Engineer: The target is a DUF7848 domain-containing protein from Streptomyces, and the binder is an antibody Fv.

Target sequence: MPARSVWRFVNYTISHVSEAGVTWEIFCATFGCADSHIADRDKKCSEWAMRHTAKTDHELFRRACTDHARVTVSSLPTESPSAMPLDRA

Starting design: VH: EVQLQQSGAELVKAGASVKLSCPASGLTFTSAHMHWVKQRPEQGLEWIGRINLRNGNTKFDPKFQGKATITADTSSNTAYLQLSSLTSEDTAVYYCAREKDAGFLYWGQGTTLTVSS VL: DIQMTQSSSSFSVSLGDRVTITCKATEDIYDSLAWYQQKPGSAPRLLISGASTLQTGVPSRFSGSGSGKDYTLSITSLQTEDVATYYCQQTEESPFTFGGGTKLEIK

Structure prediction before any mutation:
């Protein structure tokens, strides 16, 4: 790297963790019922809930959709005319 | 990186009780449920039950009601399986497992329980 | 409760074979089915969830299919490392029951 002045900057990137995917869950909210369902698609959980209602007459459900993010930290030069990342090792 | 590090093998007398542990460590992309599975020697897998680690709610196979109790310690991220009134039918390997997208993706190494007369 | 039946407890197979393992539920399970591989001394390994979704790191020679009550696991071009016991599991409703298992043995 050119050696006049090197500025150190920390860049943060946030991205979806694709290998974890999106998890869909649905929980029966009827008091005393602990039944729930997990699937890789919202439609599967919704269909399960309708089947649960047909069997139990329970009508209220809590839905959850979960994904994950990764923050990547790096020290990179900036493209400022007067500033290069300064790293004084 | 996800590890379900189960407690070590147990040798216990018939009629006694035992408590098996499953502390979870590492980053996980799983639901809050911890499942327990039994496997007797040279036999198949049996689902025992599960606990929601966030709220403590449990579900059991009716075959294990009165035999099995599942608890959790949220401060240590650990689930427990207690088996009571042990008989030779309880001699088995017991697995804990974490669910991901309607499948048990992460399994403990299993705890061997031997019930002696 | 939903019961799961694997009609064959064992198959004698040859390397390179196409192997099909079947699993039948007593009720519709709406593709809520998982397949596991287990080798002696090890915990089961998840191969397939949702009847047909192949898990990361599982070889593409494995596939799942079926609907309603009837499901299959297929292995094309059987390899030595595929010799194991295979279990299905329904994930539609508790108790989340397993099939009895199907053991593959080399002829």
């Amino acid at each position: 790297m050119p050696a006049r002045s090197v500025w150190r900057f920390v860049n943060y990137t946030i991205s979806h963790v694709s290998e974890a995917g999106v998890t869909w869950e649905i929980f029966c909210a009827t008091f005393g019922c602990a039944d729930s369902h997990i699937a890789d698609r919202d439609k599967k959980c919704s269909e399960w809930a309708m089947r649960h209602t047909a069997k139990t007459d329970h009508e209220l459900f809590r839905r959850a959709c979960t994904d994950h993010a990764r923050v990547t930290v790096s020290s990179l030069p900036t493209e400022s005319p007067s500033a290069m990342p300064l790293d004084r090792a | 990186e996800v590890q379900l590090q189960q407690s070590g093998a147990e040798l216990v007398k018939a009629g006694a009780s035992v408590k098996l542990s499953c502390p979870a460590s590492g980053l996980t992309f799983t639901s809050a449920h911890m499942h327990w599975v039994k496997q007797r020697p040279e036999q198949g897998l049996e689902w025992i039950g599960r606990i929601n680690l966030r709220n403590g709610n449990t579900k059991f196979d009716p075959k294990f009601q009165g035999k099995a109790t599942i608890t959790a310690d949220t401060s240590s991220n650990t689930a427990y399986l207690q088996l009571s009134s042990l008989t030779s039918e309880d001699t088995a390997v017991y697995y804990c497992a974490r669910e991901k997208d309607a499948g048990f993706l992460y399994w403990g190494q299993g705890t061997t329980l031997t019930v002696s007369s | 409760d939903i019961q799961m039946t694997q009609s064959s407890s064992s198959f004698s197979v040859s390397l390179g074979d196409r192997v099909t393992i079947t699993c039948k539920a007593t009720e519709d399970i709406y593709d809520s089915l998982a397949w596991y591989q287990q080798k002696p001394g090890s915990a089961p390994r998840l191969l397939i969830s949702g009847a047909s979704t192949l898990q990361t790191g599982v070889p593409s020679r494995f596939s799942g299919s079926g609907s309603g009550k009837d499901y299959t696991l297929s292995i094309t071009s059987l390899q030595t490392e595929d010799v194991a016991t295979y279990y299905c599991q329904q994930t539609e409703e508790s108790p989340f029951t397993f099939g009895g298992g199907t053991k593959l043995e080399i002829k």

Where does the antibody sit?

Analyst: It covers target strands carrying T23, E25 and S36 to I38, their neighbouring loops, and a helical face with K44, W48, R51 and K55. Numbering is sequential along each chain, not by an antibody scheme. Every structure and effect on binding here is computed rather than measured.

Engineer: The first trial makes light-chain Y30->F, E92->F and E93->G. What do the original residues do, and what happens?

Analyst: Y30 rests against target R51. E92 forms a salt bridge with that arginine and backbone hydrogen bonds to target H37 and W48, while E93 pairs with target K55. Predicted binding is far weaker, with no reliable placement of the antibody. Losing two salt bridges may contribute, but the changes cannot be separated.

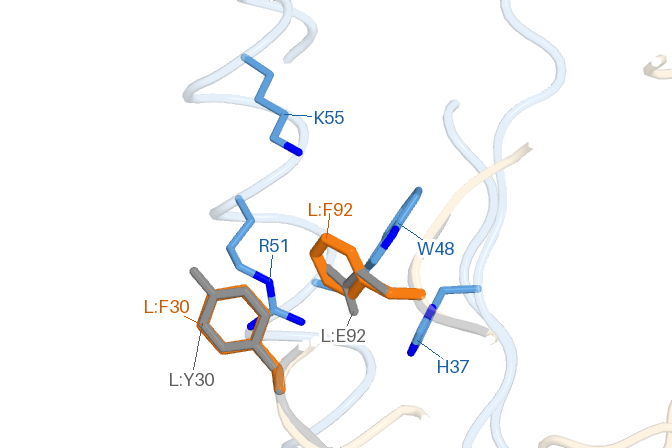
Light-chain E92->F and Y30->F are overlaid on the earlier pose near target H37, W48, R51 and K55, with old side chains gray, new ones orange and target residues blue. Here and below, any dashes link polar atoms that lie close in one sampled model; the discussion ignores those that don't recur across predictions.

Engineer: Back on the starting design, what about heavy-chain F29->S and E99->K with light-chain E92->M?

Analyst: F29 lies against target V17, A20 and H68, E99 against target I38, and E92 pairs with target R51. Predicted binding is greatly reduced, and no dependable pose emerges. Lost aromatic packing and altered charges are both plausible causes.

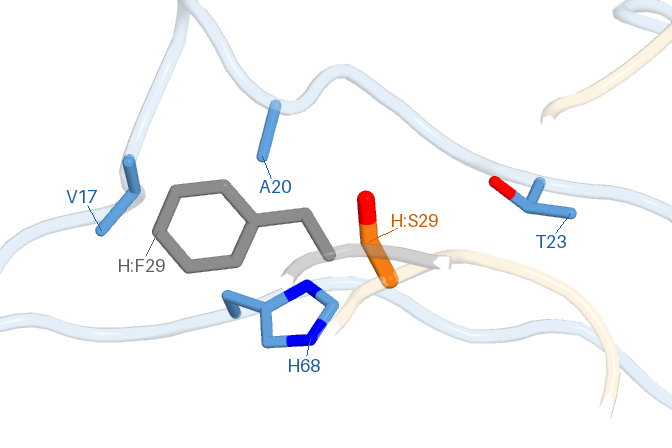
Heavy-chain F29->S is overlaid on the earlier pose near target V17, A20, T23 and H68.

Engineer: And light-chain Y30->D, S32->H and S94->R?

Analyst: Y30 leans on target R51, while S32 and S94 graze target H37 and D35, respectively. Predicted binding is much weaker. The complex cannot be modelled confidently, so the responsible change is unclear.

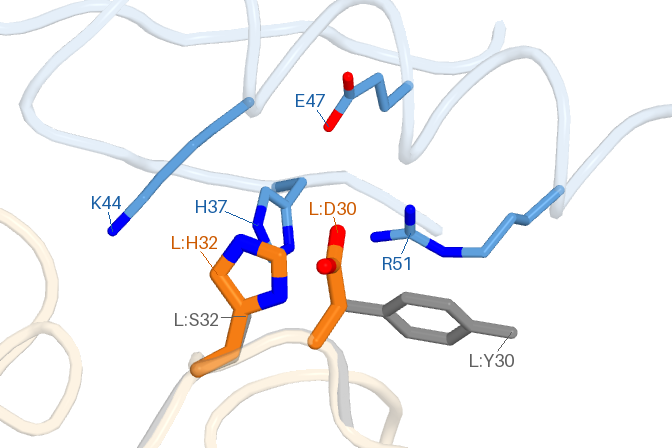
Light-chain Y30->D and S32->H are overlaid on the earlier pose near target H37, K44, E47 and R51.

Engineer: What does heavy-chain K100->I do alone?

Analyst: This CDR-H3 lysine hydrogen bonds to target T23 and the backbone of target A20. Replacing it reduces predicted binding. Isoleucine only brushes those residues, and its side chain cannot hydrogen bond, which probably explains the loss.

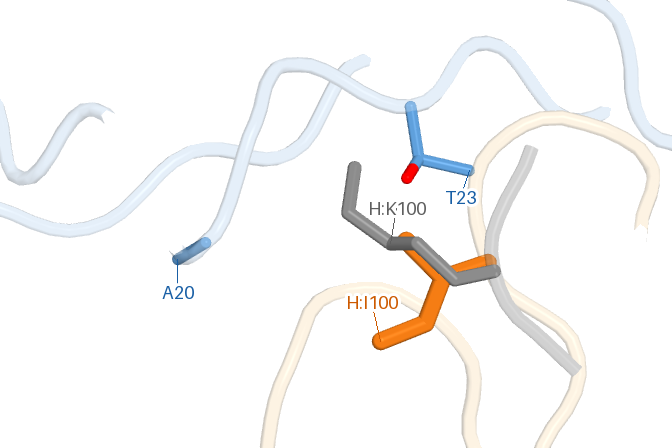
Heavy-chain K100->I is shown with target A20 and T23.

Engineer: Next comes heavy-chain E99->P with light-chain E93->N and F96->Y.

Analyst: E99 contacts target I38, E93 pairs with target K55, and F96 has no lasting contact. Predicted binding is improved, making this the best design so far, and all three changes carry forward. P99 still meets target I38, N93 trades the salt bridge for a hydrogen bond to target W48, and Y96 grazes target S36. Proline may suit the nonpolar isoleucine better than a charged residue does, though no change is isolated.

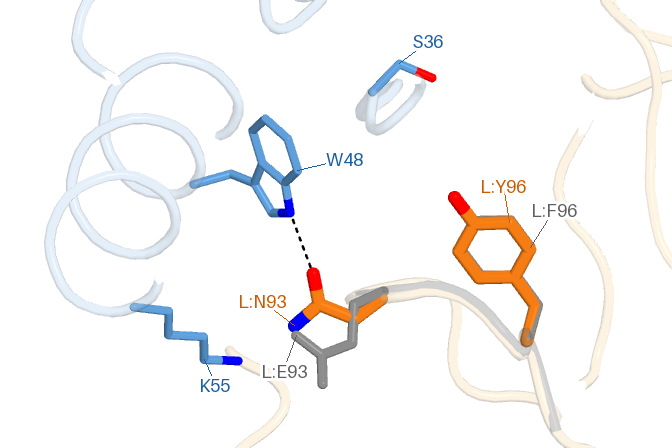
Light-chain E93->N and F96->Y are shown with target S36, W48 and K55.

Engineer: On that design, how does light-chain S94->L fare?

Analyst: The CDR-L3 serine only skims target D35. Predicted binding is far weaker with leucine, which lightly touches target A34, D35 and S36. Elsewhere, heavy-chain D101 loses its packing on target D40, although other contacts appear, including heavy-chain H33 with target F27. A purely nonpolar side chain may suit this largely polar patch poorly, but the contacts hardly explain so large a loss.

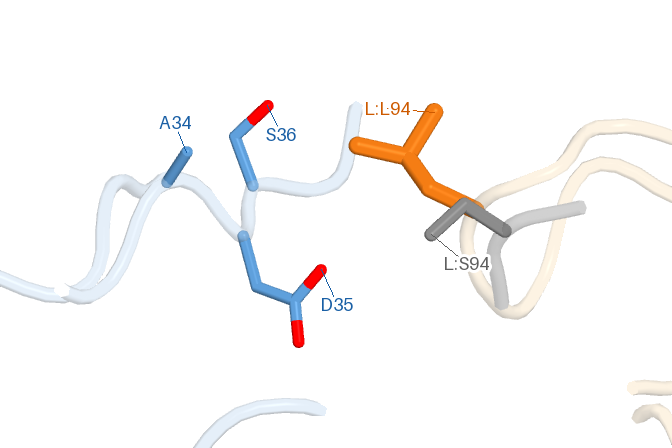
Light-chain S94->L is shown with target A34, D35 and S36.

Engineer: What about light-chain Y30->E?

Analyst: The CDR-L1 tyrosine lies against target R51. Predicted binding is sharply reduced, and no trustworthy pose remains. Glutamate could in principle pair with arginine, but opposite charge apparently cannot replace the ring's packing.

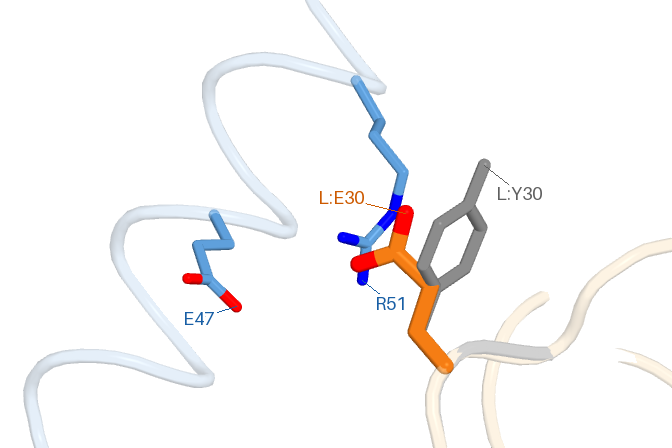
Light-chain Y30->E is overlaid on the earlier pose near target E47 and R51.

Engineer: How about heavy-chain H33->R and K100->R with light-chain D31->G?

Analyst: H33 grazes target F27 and S36, K100 contacts target A20 and bonds to its backbone, and D31 pairs with target K44. Predicted binding is weaker. R33 gains a salt bridge to target E25, a hydrogen bond to S36 and packing against F27 and I38. R100 contacts target E19, A20 and T23, while G31 loses the salt bridge. The added contacts bring no net benefit, for reasons that are unclear.

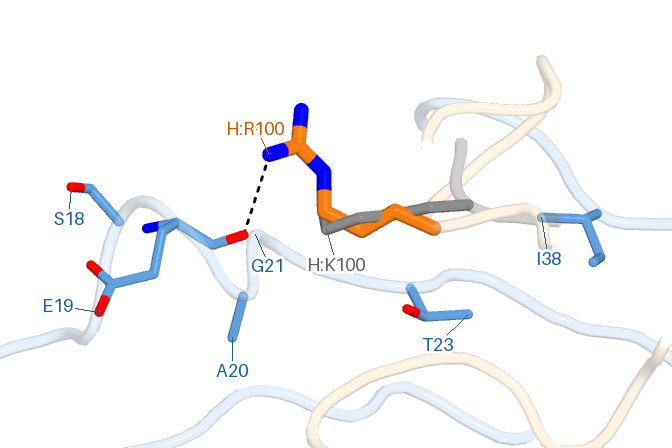
Heavy-chain K100->R is shown with target E19, A20 and T23.

Engineer: And heavy-chain H33->F with light-chain Y30->F and E92->F?

Analyst: H33 sits lightly against target F27 and S36, and both light-chain residues engage target R51. This trial gives much weaker predicted binding and no reliable pose. It shares its light-chain changes with the first trial, casting suspicion on that pair.

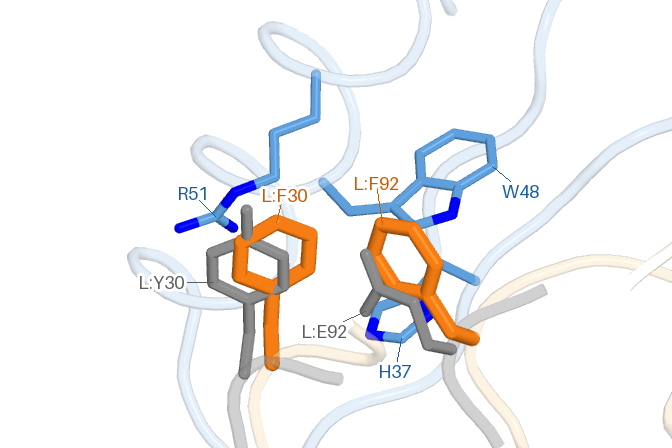
Light-chain E92->F and Y30->F are shown with target H37, W48 and R51.

Engineer: What follows from light-chain E27->M, Y30->Q and Y96->L?

Analyst: In the best design so far, E27 has no steady partner, Y30 meets target R51, and Y96 brushes target S36. Predicted binding is greatly reduced, with the antibody's position uncertain. Removing Y30 is a likely contributor, though the others may matter.

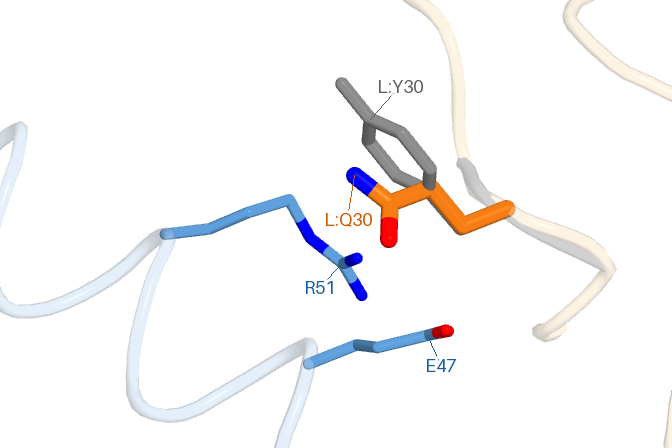
Light-chain Y30->Q is overlaid on the earlier pose near target E47 and R51.

Engineer: Take heavy-chain K59->T with light-chain E92->Y and Y96->D.

Analyst: K59 and E92 form salt bridges with target D35 and R51, respectively, and Y96 skims target S36. Predicted binding is far weaker. T59 merely grazes target A34, and D96 has no stable contact. Y92 keeps the backbone bonds, packs against target H37 and W48, and hydrogen bonds to R51. Those contacts may be poor compensation for two lost salt bridges.

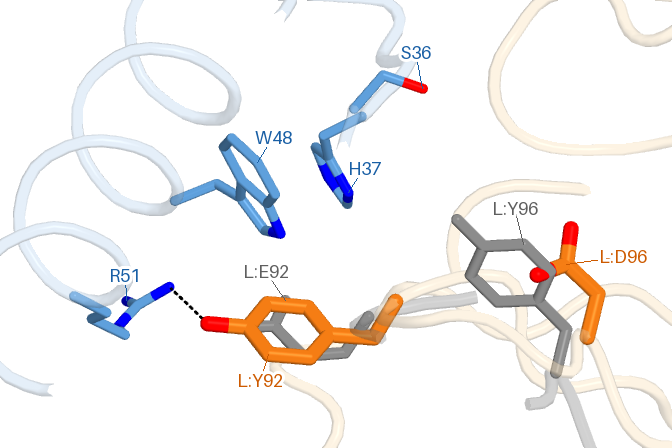
Light-chain E92->Y and Y96->D are shown with target S36, H37, W48 and R51.

Engineer: What happens with heavy-chain L27->Q?

Analyst: This CDR-H1 leucine makes no lasting target contact. Predicted binding is stronger, so glutamine joins the best design so far. It has no steady contact either, but heavy-chain T30 now packs against target T23 and T66, while heavy-chain F29 leaves target H68. The benefit is probably indirect, through a shift in the loop.

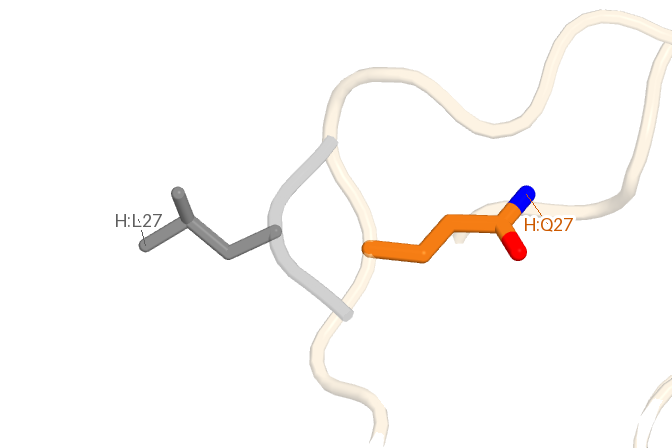
Heavy-chain L27->Q is shown with no target residue close enough to draw.

Engineer: With that in place, what about heavy-chain P99->E and light-chain N93->E and Y96->F?

Analyst: These restore the starting residues where P99 meets target I38, N93 bonds to target W48, and Y96 grazes target S36. Predicted binding is reduced. The salt bridge to target K55 returns, as does some heavy-chain F29 packing, but heavy-chain T30 loses its packing and heavy-chain S31 its bond to target E25. The earlier trio evidently still helps as a group, and it stays.

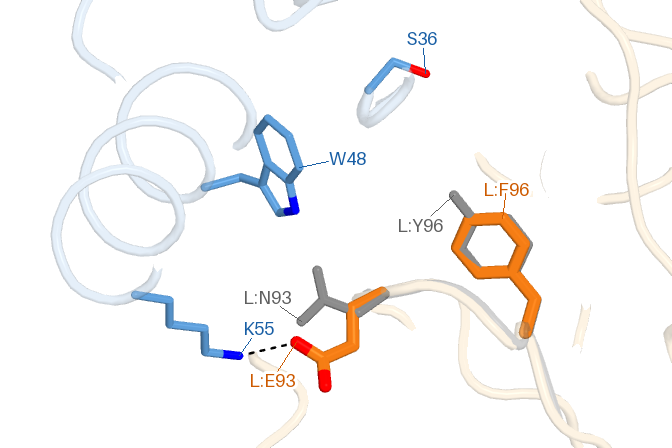
Light-chain N93->E and Y96->F are shown with target S36, W48 and K55.

Engineer: How does light-chain Y30->L do?

Analyst: It replaces the ring resting on target R51. Predicted binding is much weaker, without a dependable pose. Hydrophobic bulk seems insufficient, perhaps because arginine favors the flat face of tyrosine.

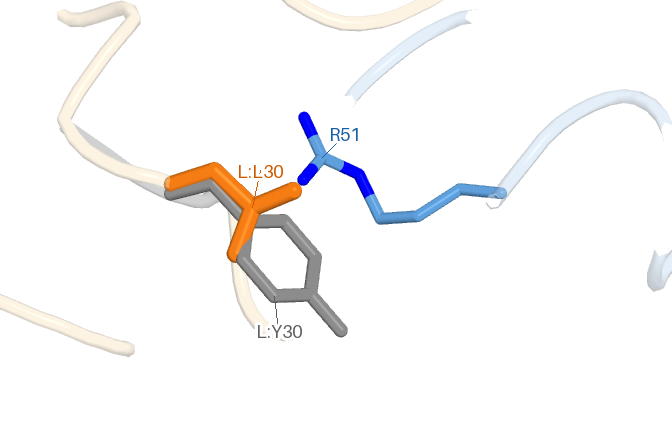
Light-chain Y30->L is overlaid on the earlier pose near target R51.

Engineer: And light-chain D31->Y?

Analyst: The aspartate forms a salt bridge with target K44. Predicted binding is essentially unchanged, and D31 stays. Tyrosine finds no steady partner, suggesting that this bridge contributes little overall.

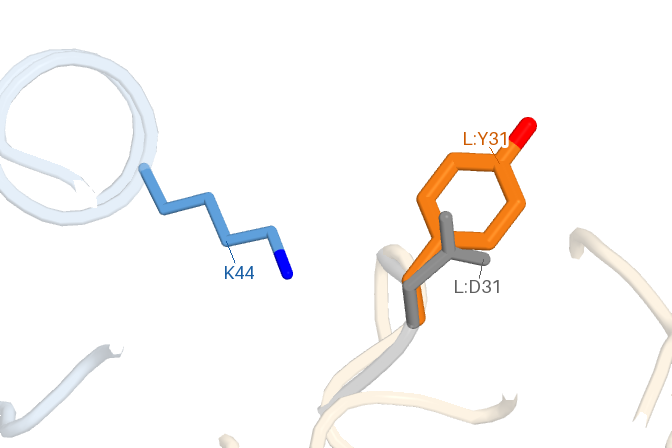
Light-chain D31->Y is shown with target K44.

Engineer: What about light-chain S94->T?

Analyst: Serine lightly touches target D35. The change leaves predicted binding about the same and is not kept. Threonine makes the same faint contact, though light-chain N93 loses its bond to target W48. Retaining a hydroxyl may be why it is tolerated where leucine is not.

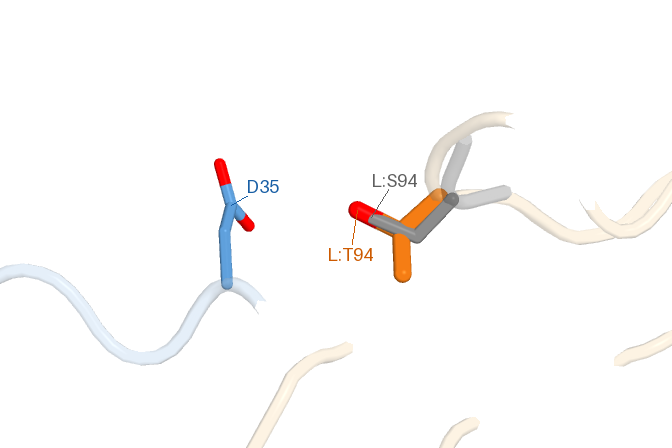
Light-chain S94->T is shown with target D35.

Engineer: What does heavy-chain S31->H do?

Analyst: This serine hydrogen bonds to target E25. Predicted binding is weaker. Histidine only brushes target E25 and T66, and heavy-chain T30 loses its packing against target T23. The larger ring probably cannot reproduce serine's bonding geometry.

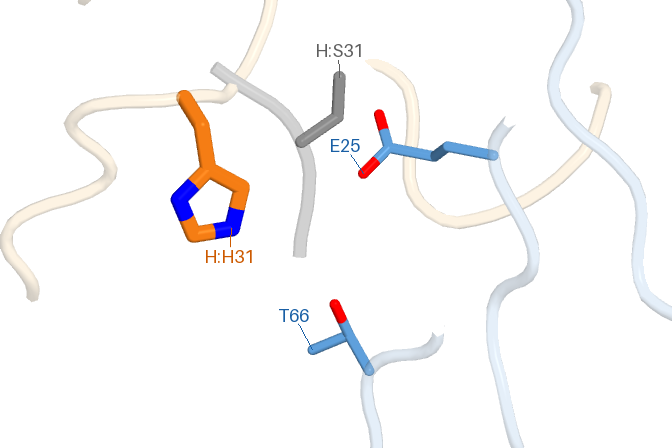
Heavy-chain S31->H is shown near target E25 and T66, with the old binder overlaid on the new pose.

Engineer: And heavy-chain T30->S and D101->F with light-chain S94->Y?

Analyst: T30 and D101 both hydrogen bond to target T23. T30 also rests on target T23 and T66, D101 on target D40, and S94 grazes target D35. Predicted binding is improved, and all three changes are kept. S30 preserves threonine's contacts, F101 lies against target G21, and Y94 hydrogen bonds to target S36. Target D40 gains hydrogen bonds from light-chain S49 and the heavy-chain A102 backbone. Removing a negative charge beside that aspartate may help, as may tyrosine's longer reach, but neither is tested alone.

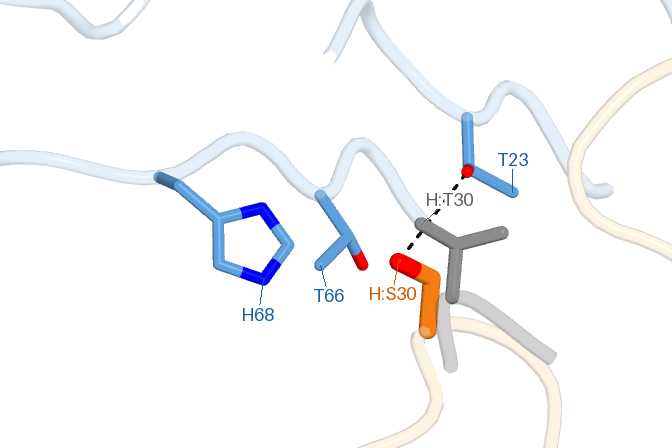
Heavy-chain T30->S is shown with target T23, T66 and H68.

Engineer: Which design is best overall?

Analyst: That one, with far stronger predicted binding than the start and a confidently modelled interface. It carries heavy-chain L27->Q, T30->S, E99->P and D101->F, plus light-chain E93->N, S94->Y and F96->Y.

Final design: VH: EVQLQQSGAELVKAGASVKLSCPASGQTFSSAHMHWVKQRPEQGLEWIGRINLRNGNTKFDPKFQGKATITADTSSNTAYLQLSSLTSEDTAVYYCARPKFAGFLYWGQGTTLTVSS VL: DIQMTQSSSSFSVSLGDRVTITCKATEDIYDSLAWYQQKPGSAPRLLISGASTLQTGVPSRFSGSGSGKDYTLSITSLQTEDVATYYCQQTENYPYTFGGGTKLEIK

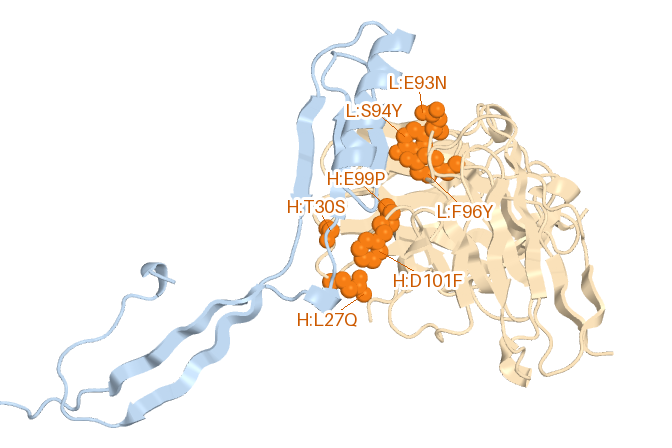
The final complex shows the target in pale blue and the binder in pale orange, with side chains that differ from the start as orange spheres.

Engineer: So what does this target want from a binder?

Analyst: At target R51, the predictions favor light-chain tyrosine at 30 for packing and glutamate at 92 for a salt bridge. The case for Y30 is firmer, since E92 never changes alone. Along target A20 to E25, they favor heavy-chain hydrogen bonders: small hydroxyl residues at 30 and 31, and lysine at 100, with Q27 apparently helping indirectly.

Within combined changes, they favor nonpolar heavy-chain P99 and F101 against target I38 and G21, and neutral, polar light-chain N93, Y94 and Y96 toward target W48 and S36. They argue against replacing light-chain Y30, and against leucine at light-chain 94, histidine at heavy-chain 31 or isoleucine at heavy-chain 100. Salt bridges need individual judgment, because the one to target K44 appears dispensable and the one to K55 is given up in a design with stronger predicted binding.